The site on this archaeal DUF59 domain-containing protein poses a mixed chemical problem. Helices bearing arginine and lysine lie beside strands where small nonpolar side chains mingle with charged ones, so a nanobody must cover greasy patches without stranding polar groups. All structures and binding effects here are computed, and none was measured in a laboratory.

Target: MPASGMADRRLDKIRRRVATALSSWNDPHGHGPVTKTGALKGVDVDSNGEVKIAFTPSRPHCPCCLLDLAKMRKTLLQQKRVESVHIEVIGVLESSRWTKVINQ

Starting nanobody: EVQLQASGGGLVQAGGSLRLSCAASGSVVVFGTKAWYRQSPGKERELVAKSTFRSTKYADSVKGRFTISNDAAKNTVDLQMNSLKPEDTAVYYCNALALVPDGGDPAWEDVWGQGTQVTVSS

Numbering is sequential along each chain, not by an antibody scheme. Mutations are always in the binder, and each trial modifies the incumbent, the best design so far.

At the start, binder Phe31 in CDR1 forms a backbone-to-backbone hydrogen bond with target Val43. CDR2 lies against the strands, and Trp108 in CDR3 hydrogen-bonds to the backbone of the target's helical Arg15.

## Trial 1: V30R

V30R in CDR1 is expected to reduce affinity. Val30 rests against target Leu40, Gly42 and Val43, whereas the arginine variant cannot be placed reliably. A long, charged side chain probably fits this compact patch poorly.

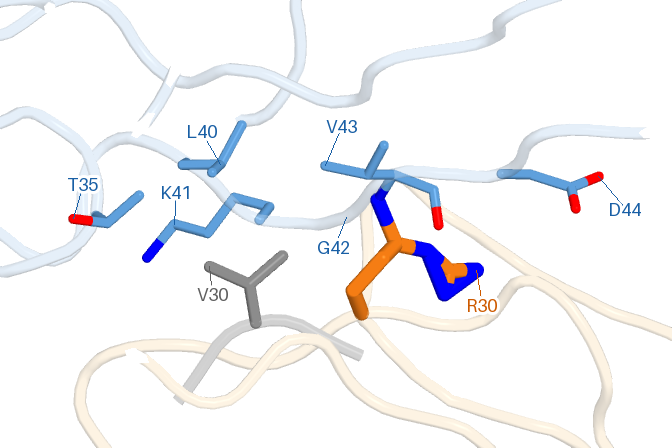
V30R near target Leu40, Gly42 and Val43, with the old side chain gray, the new one orange and target residues blue. Throughout, dashed lines are the polar contacts of just the one model drawn; the discussion ignores those that don't recur across predictions.

## Trial 2: G32P

With G32P in CDR1, predicted binding is weaker. Gly32 only grazes target Val43 and Asp44, and the variant's position is uncertain. Proline restricts the backbone and may disturb the hydrogen bond made by neighboring Phe31.

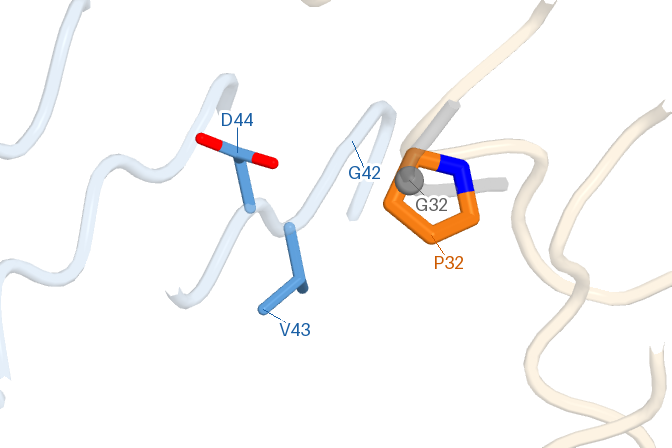
G32P beside target Gly42, Val43 and Asp44.

## Trial 3: F53L/L97P/L99F/P106E

F53L/L97P/L99F/P106E comes out behind in the prediction. In the incumbent, CDR2's Phe53 covers target Gly42 to Asp44, Lys52 and Ala54, while the mutated CDR3 residues meet target Arg15, Ala19 and Ser23. No dependable complex emerges, and no single mutation can be blamed.

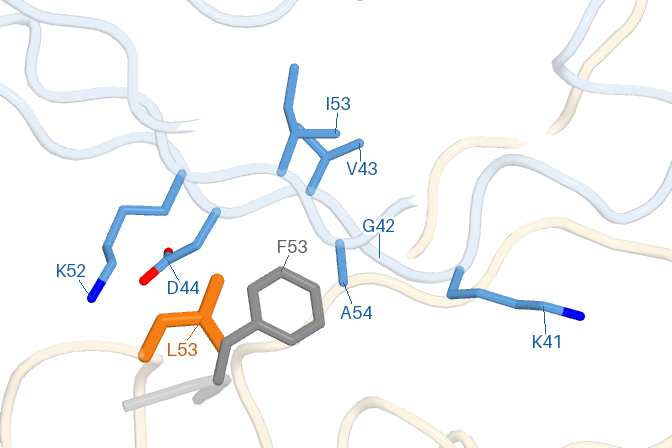
F53L among target Val43, Asp44, Lys52 and Ala54.

## Trial 4: F31E/G32L/F53Y/R54Y

F31E/G32L/F53Y/R54Y is predicted to bind far more weakly. These CDR1 and CDR2 positions all face the target's strands, including Val43, Asp44 and Lys52. Changing them together may disrupt that fit, but the model offers no trustworthy arrangement to inspect.

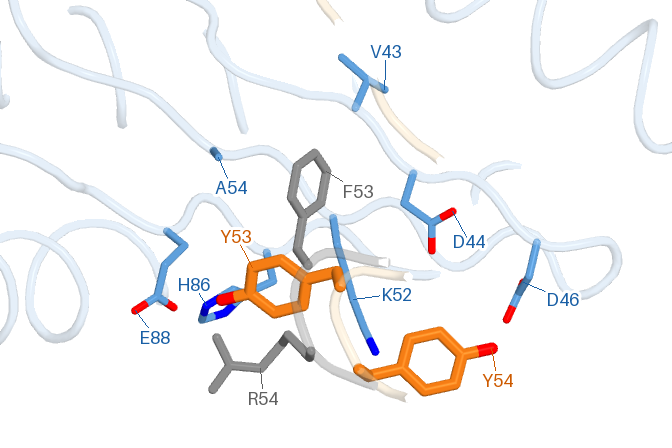
F53Y/R54Y laid onto the earlier pose, near target Asp44, Lys52 and Glu88.

## Trial 5: W108Y

W108Y in CDR3 leaves predicted affinity about the same. Tryptophan bonds to the target's Arg15 backbone and touches Ala19 and Val43; tyrosine stays against Arg15 but hydrogen-bonds to Asp12. CDR1 contacts also rearrange, and gains seem to offset losses. Trp108 stays.

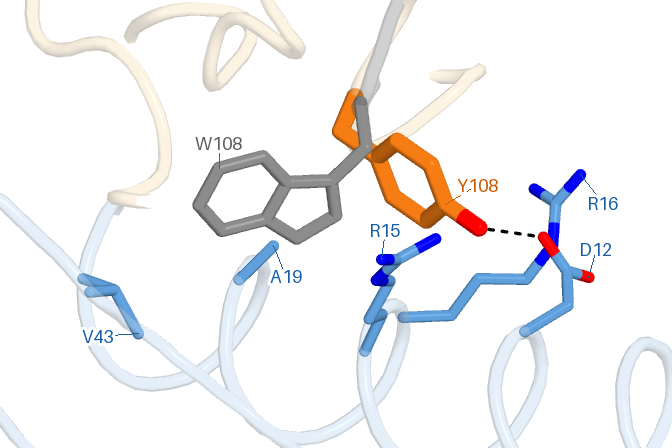
W108Y with target Asp12, Arg15, Ala19 and Val43.

## Trial 6: F53E/R54Y/L97V/D110Y

F53E/R54Y/L97V/D110Y, spanning CDR2 and CDR3, is less likely to bind, by the model. Glutamate replaces a ring that lay against target Asp44, so charge repulsion is one possible cause. With several mutations and no reliable placement, that remains a guess.

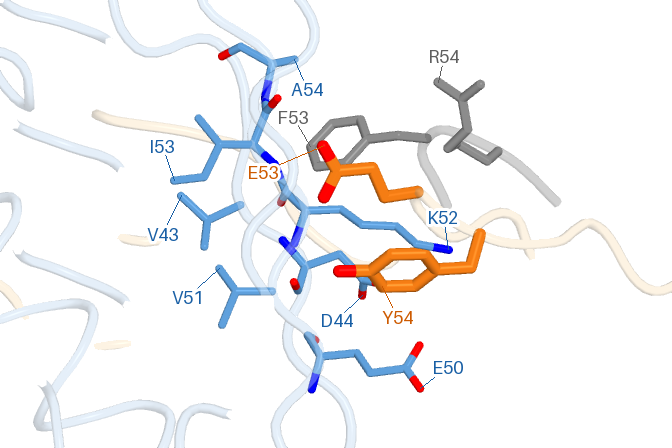
F53E/R54Y laid onto the earlier pose, near target Asp44, Lys52 and Ala54.

## Trial 7: G32L/R54Y/D110N

G32L/R54Y/D110N, with a mutation in each CDR, is expected to reduce affinity. The original residues only brush the target, and the variant's binding mode is unresolved. Leucine might crowd target Val43 and Asp44, but the contacts do not establish a cause.

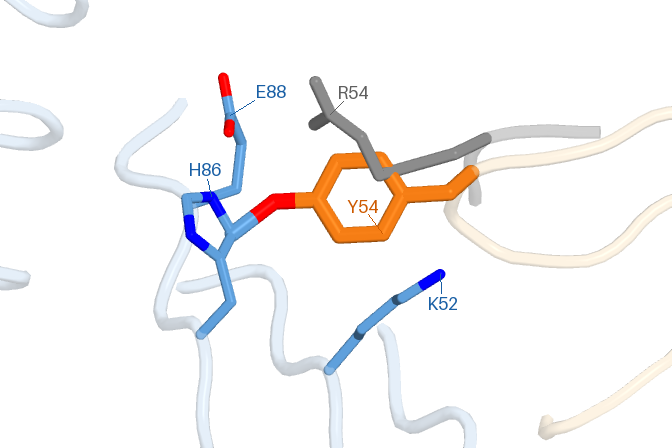
R54Y near target Lys52, His86 and Glu88.

## Trial 8: F53G

For F53G in CDR2, predicted binding is weaker. Glycine removes the ring that covered the target's strands around Asp44 and Ala54, and the model cannot settle on a complex. This position appears to need a side chain that buries surface.

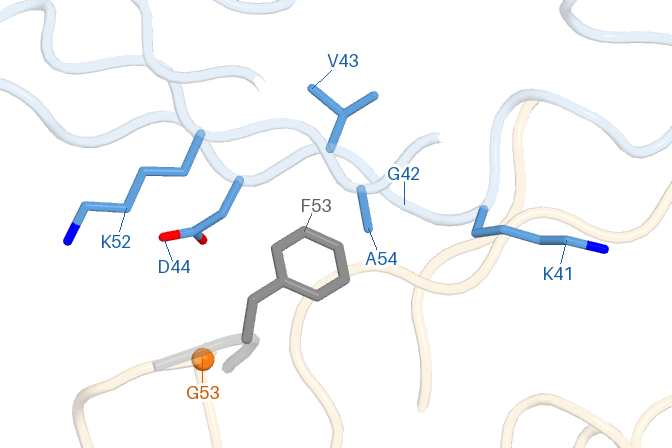
F53G laid onto the earlier pose, near target Val43, Asp44 and Ala54.

## Trial 9: K34M

K34M in CDR1 makes little difference to predicted binding. Neither residue keeps in contact with the target, which plausibly explains why removing the charge matters so little. The starting design remains the incumbent.

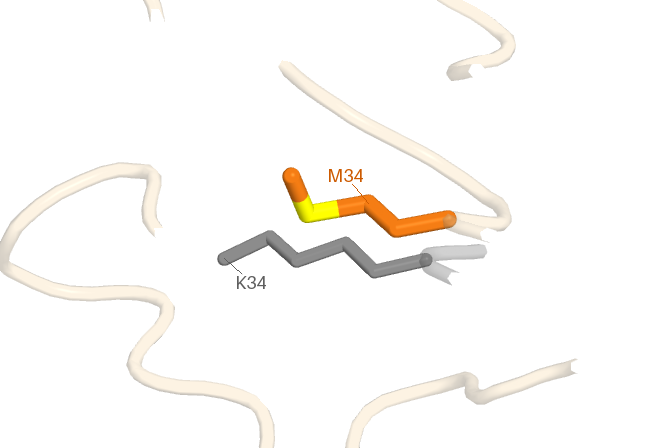
K34M, with no target residue close enough to draw.

## Trial 10: V30I/R54F/A107D

V30I/R54F/A107D is predicted to bind more tightly and becomes the incumbent. Ile30 extends CDR1's reach to target Thr35. In CDR2, where arginine only skimmed target Lys52, Phe54 lies against Asp44, Lys52, Ile53 and Glu88, while Phe53 trades Asp44 and Lys52 for Ile90. In CDR3, Asp107 adds a salt bridge to target Arg16.

Swapping a cation near lysine for a ring that can rest along it makes chemical sense, but the credit is shared.

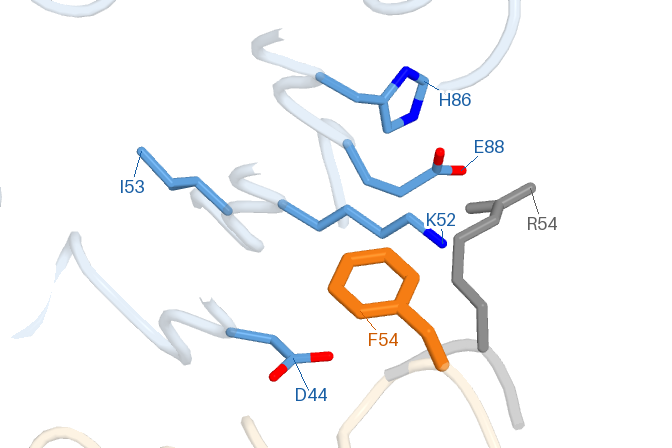
R54F among target Asp44, Lys52, Ile53 and Glu88.

## Trial 11: F53L

F53L in CDR2 is expected to enhance affinity and is carried forward. Phenylalanine touched target Ala54 and Ile90; leucine nestles among Val43, Asp44, Lys52, Ile53 and Ala54. The backbones of binder Leu53 and Thr33 now hydrogen-bond to Asp44, suggesting that the smaller side chain lets the loops seat closer.

Trial 3 included this mutation with other changes on another background, so a group's outcome says little about each member.

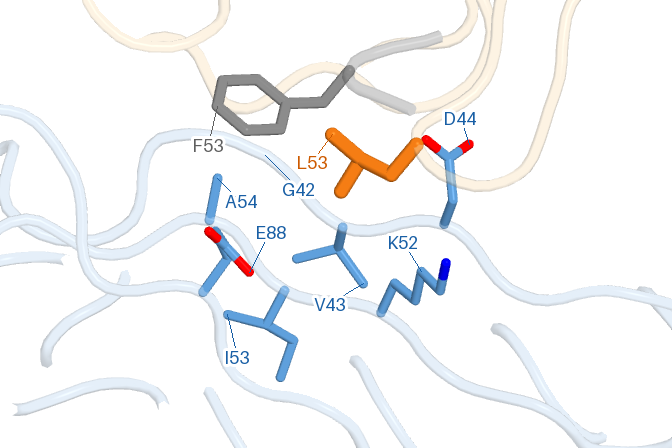
F53L with target Val43, Asp44, Lys52 and Ala54.

## Trial 12: T52I

T52I in CDR2 comes out behind in the prediction. Threonine sits against target Asp44, but isoleucine hardly reaches it, and the backbone bonds from binder Thr33 and Leu53 vanish. A larger, nonpolar group probably suits the surroundings of this carboxylate poorly.

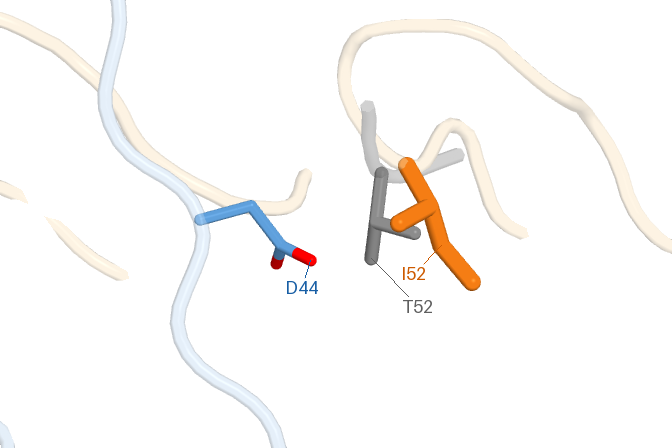
T52I beside target Asp44.

## Trial 13: D107Y

With D107Y in CDR3, predicted affinity is essentially unchanged. The salt bridge to target Arg16 disappears and tyrosine finds no lasting partner, though binder Pro106 gains contact with Ala19. The bridge therefore seems dispensable, but the incumbent keeps Asp107.

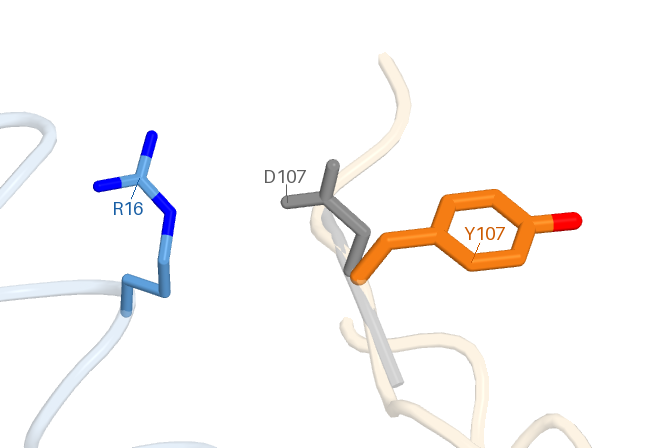
D107Y near target Arg16.

## Trial 14: D105E

D105E in CDR3 comes out level in the prediction and is not adopted. Neither acid engages the target consistently, so the extra length apparently has nothing to act on.

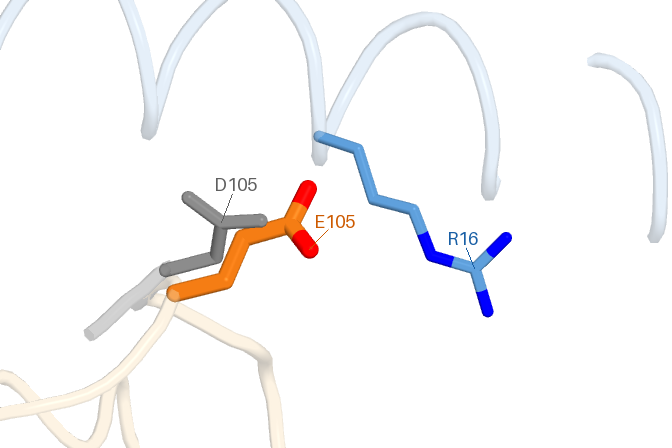
D105E near target Arg16.

## Trial 15: V28L/L53W/W108E

V28L/L53W/W108E is far less likely to bind, by the model, and cannot be positioned with confidence. Val28 in CDR1 was peripheral, but CDR2's Leu53 fitted against the strands and CDR3's Trp108 linked target Arg15 and Val43. Crowding at 53 and losing the ring at 108 are both plausible causes.

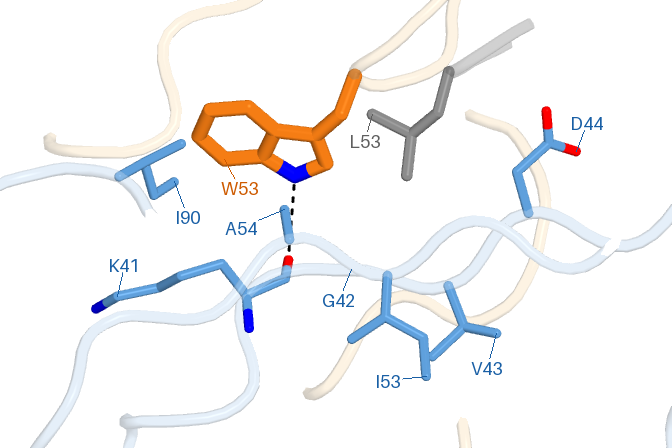
L53W among target Val43, Asp44, Ala54 and Ile90.

## Trial 16: T33A/F54P/P101D/D107E

T33A/F54P/P101D/D107E is predicted to bind more weakly. Ala33 in CDR1 loses the backbone bond to target Asp44, and Pro54 in CDR2 retains only Lys52 from phenylalanine's broad footprint. In CDR3, Asp101 and Glu107 merely graze target Lys36 and Arg16, which their predecessors engaged. Every mutated position loses contact, so the cost cannot be apportioned.

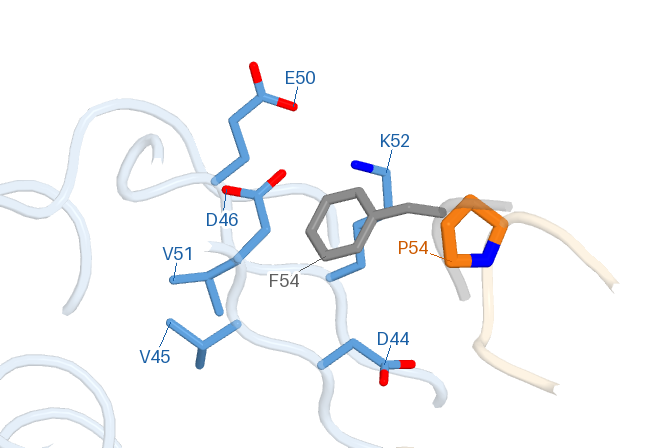
F54P near target Asp44, Val45, Asp46 and Lys52.

## Trial 17: I30T

With I30T in CDR1, predicted binding is stronger, giving a new incumbent. Isoleucine lay against target Thr35, Leu40, Gly42 and Val43. Threonine keeps Leu40 and Gly42 and hydrogen-bonds to the Leu40 backbone, while binder Pro106 gains target Ala19 and Thr20. This patch apparently rewards a compact hydroxyl-bearing residue that can satisfy exposed backbone.

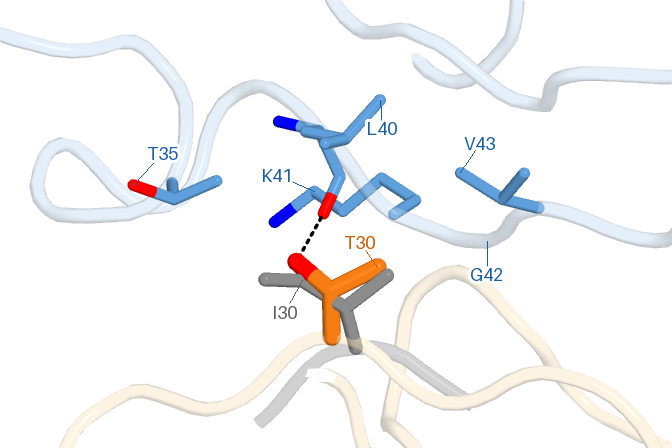
I30T with target Thr35, Leu40, Gly42 and Val43.

## Trial 18: G32S/L53Y/P101D/P106V

G32S/L53Y/P101D/P106V comes out ahead in the prediction and becomes the incumbent, with a shifted pose. In CDR1, Ser32 turns glycine's faint contact into hydrogen bonds with target Asp44 and the Val43 backbone, and Thr30 adds one to the Gly42 backbone. CDR2's Tyr53 moves onto target Ala54 and Ile90, and it and Thr33 lose their bonds to Asp44.

In CDR3, Asp101 forms a salt bridge with target Lys36, and Val106 exchanges Ala19 and Thr20 for Thr35 while keeping Ser23. The new polar contacts may outweigh those lost, though no mutation is isolated.

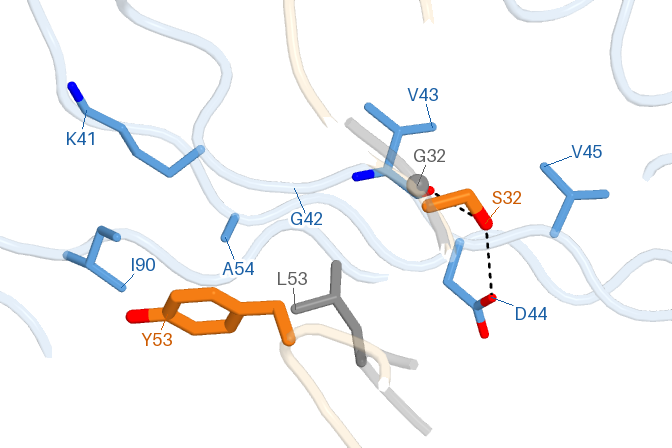
G32S/L53Y near target Val43, Asp44, Ala54 and Ile90.

## Trial 19: T30A/S32A/F54L/W108F

T30A/S32A/F54L/W108F is expected to reduce affinity sharply. The CDR1 alanines lose the hydrogen bonds to target Leu40, Gly42, Val43 and Asp44. Leu54 in CDR2 touches only Lys52, and Phe108 in CDR3 still covers Arg15 but cannot bond to its backbone. Together, the losses suggest that nonpolar contact alone is not enough here.

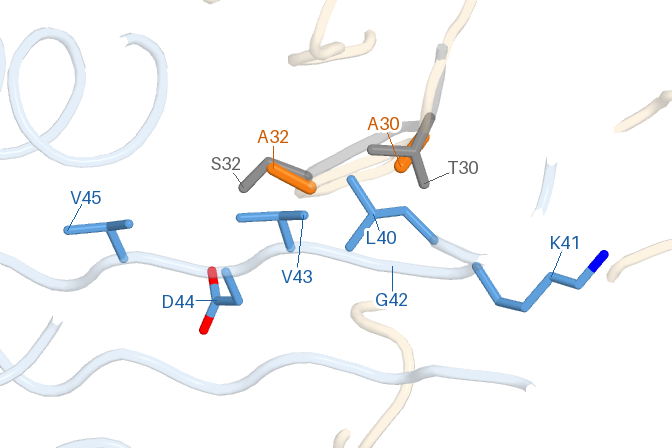
T30A/S32A beside target Leu40, Gly42, Val43 and Asp44.

## What the target wants

The best design comes from trial 18 and carries V30T/G32S/F53Y/R54F/P101D/P106V/A107D. It is predicted to bind far more tightly than the start, with a confidently modelled interface.

Final nanobody: EVQLQASGGGLVQAGGSLRLSCAASGSVVTFSTKAWYRQSPGKERELVAKSTYFSTKYADSVKGRFTISNDAAKNTVDLQMNSLKPEDTAVYYCNALALVDDGGDVDWEDVWGQGTQVTVSS

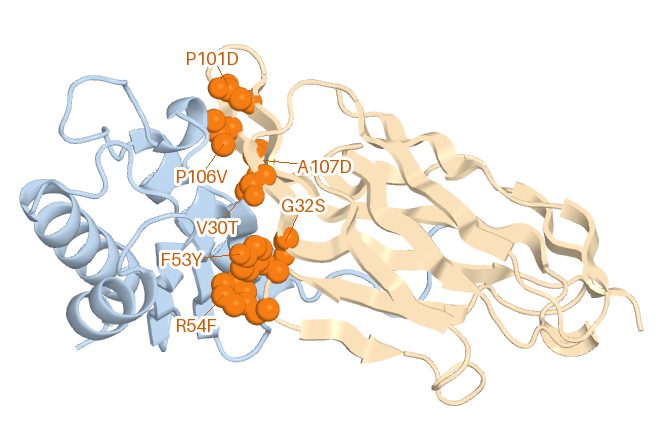
The final complex, with the target pale blue, the binder pale orange and side chains that differ from the start as orange spheres.

The predictions favor hydrogen bonding along target Leu40 to Asp44, using small hydroxyl-bearing residues at binder positions 30 and 32 alongside the backbone of Phe31. In CDR2 they favor threonine at 52, leucine or tyrosine at 53 depending on the pose, and phenylalanine at 54 against target Lys52.

At 108 they favor a ring that can donate a hydrogen bond, with tryptophan and tyrosine about equal. Acids at 101 and 107 pair with target Lys36 and Arg16, though the former is never tested alone and the latter appears optional.

The predictions disfavor arginine at 30, proline at 32, isoleucine at 52 and glycine at 53, as well as stripping the hydrogen-bonding groups and the Phe54 ring together.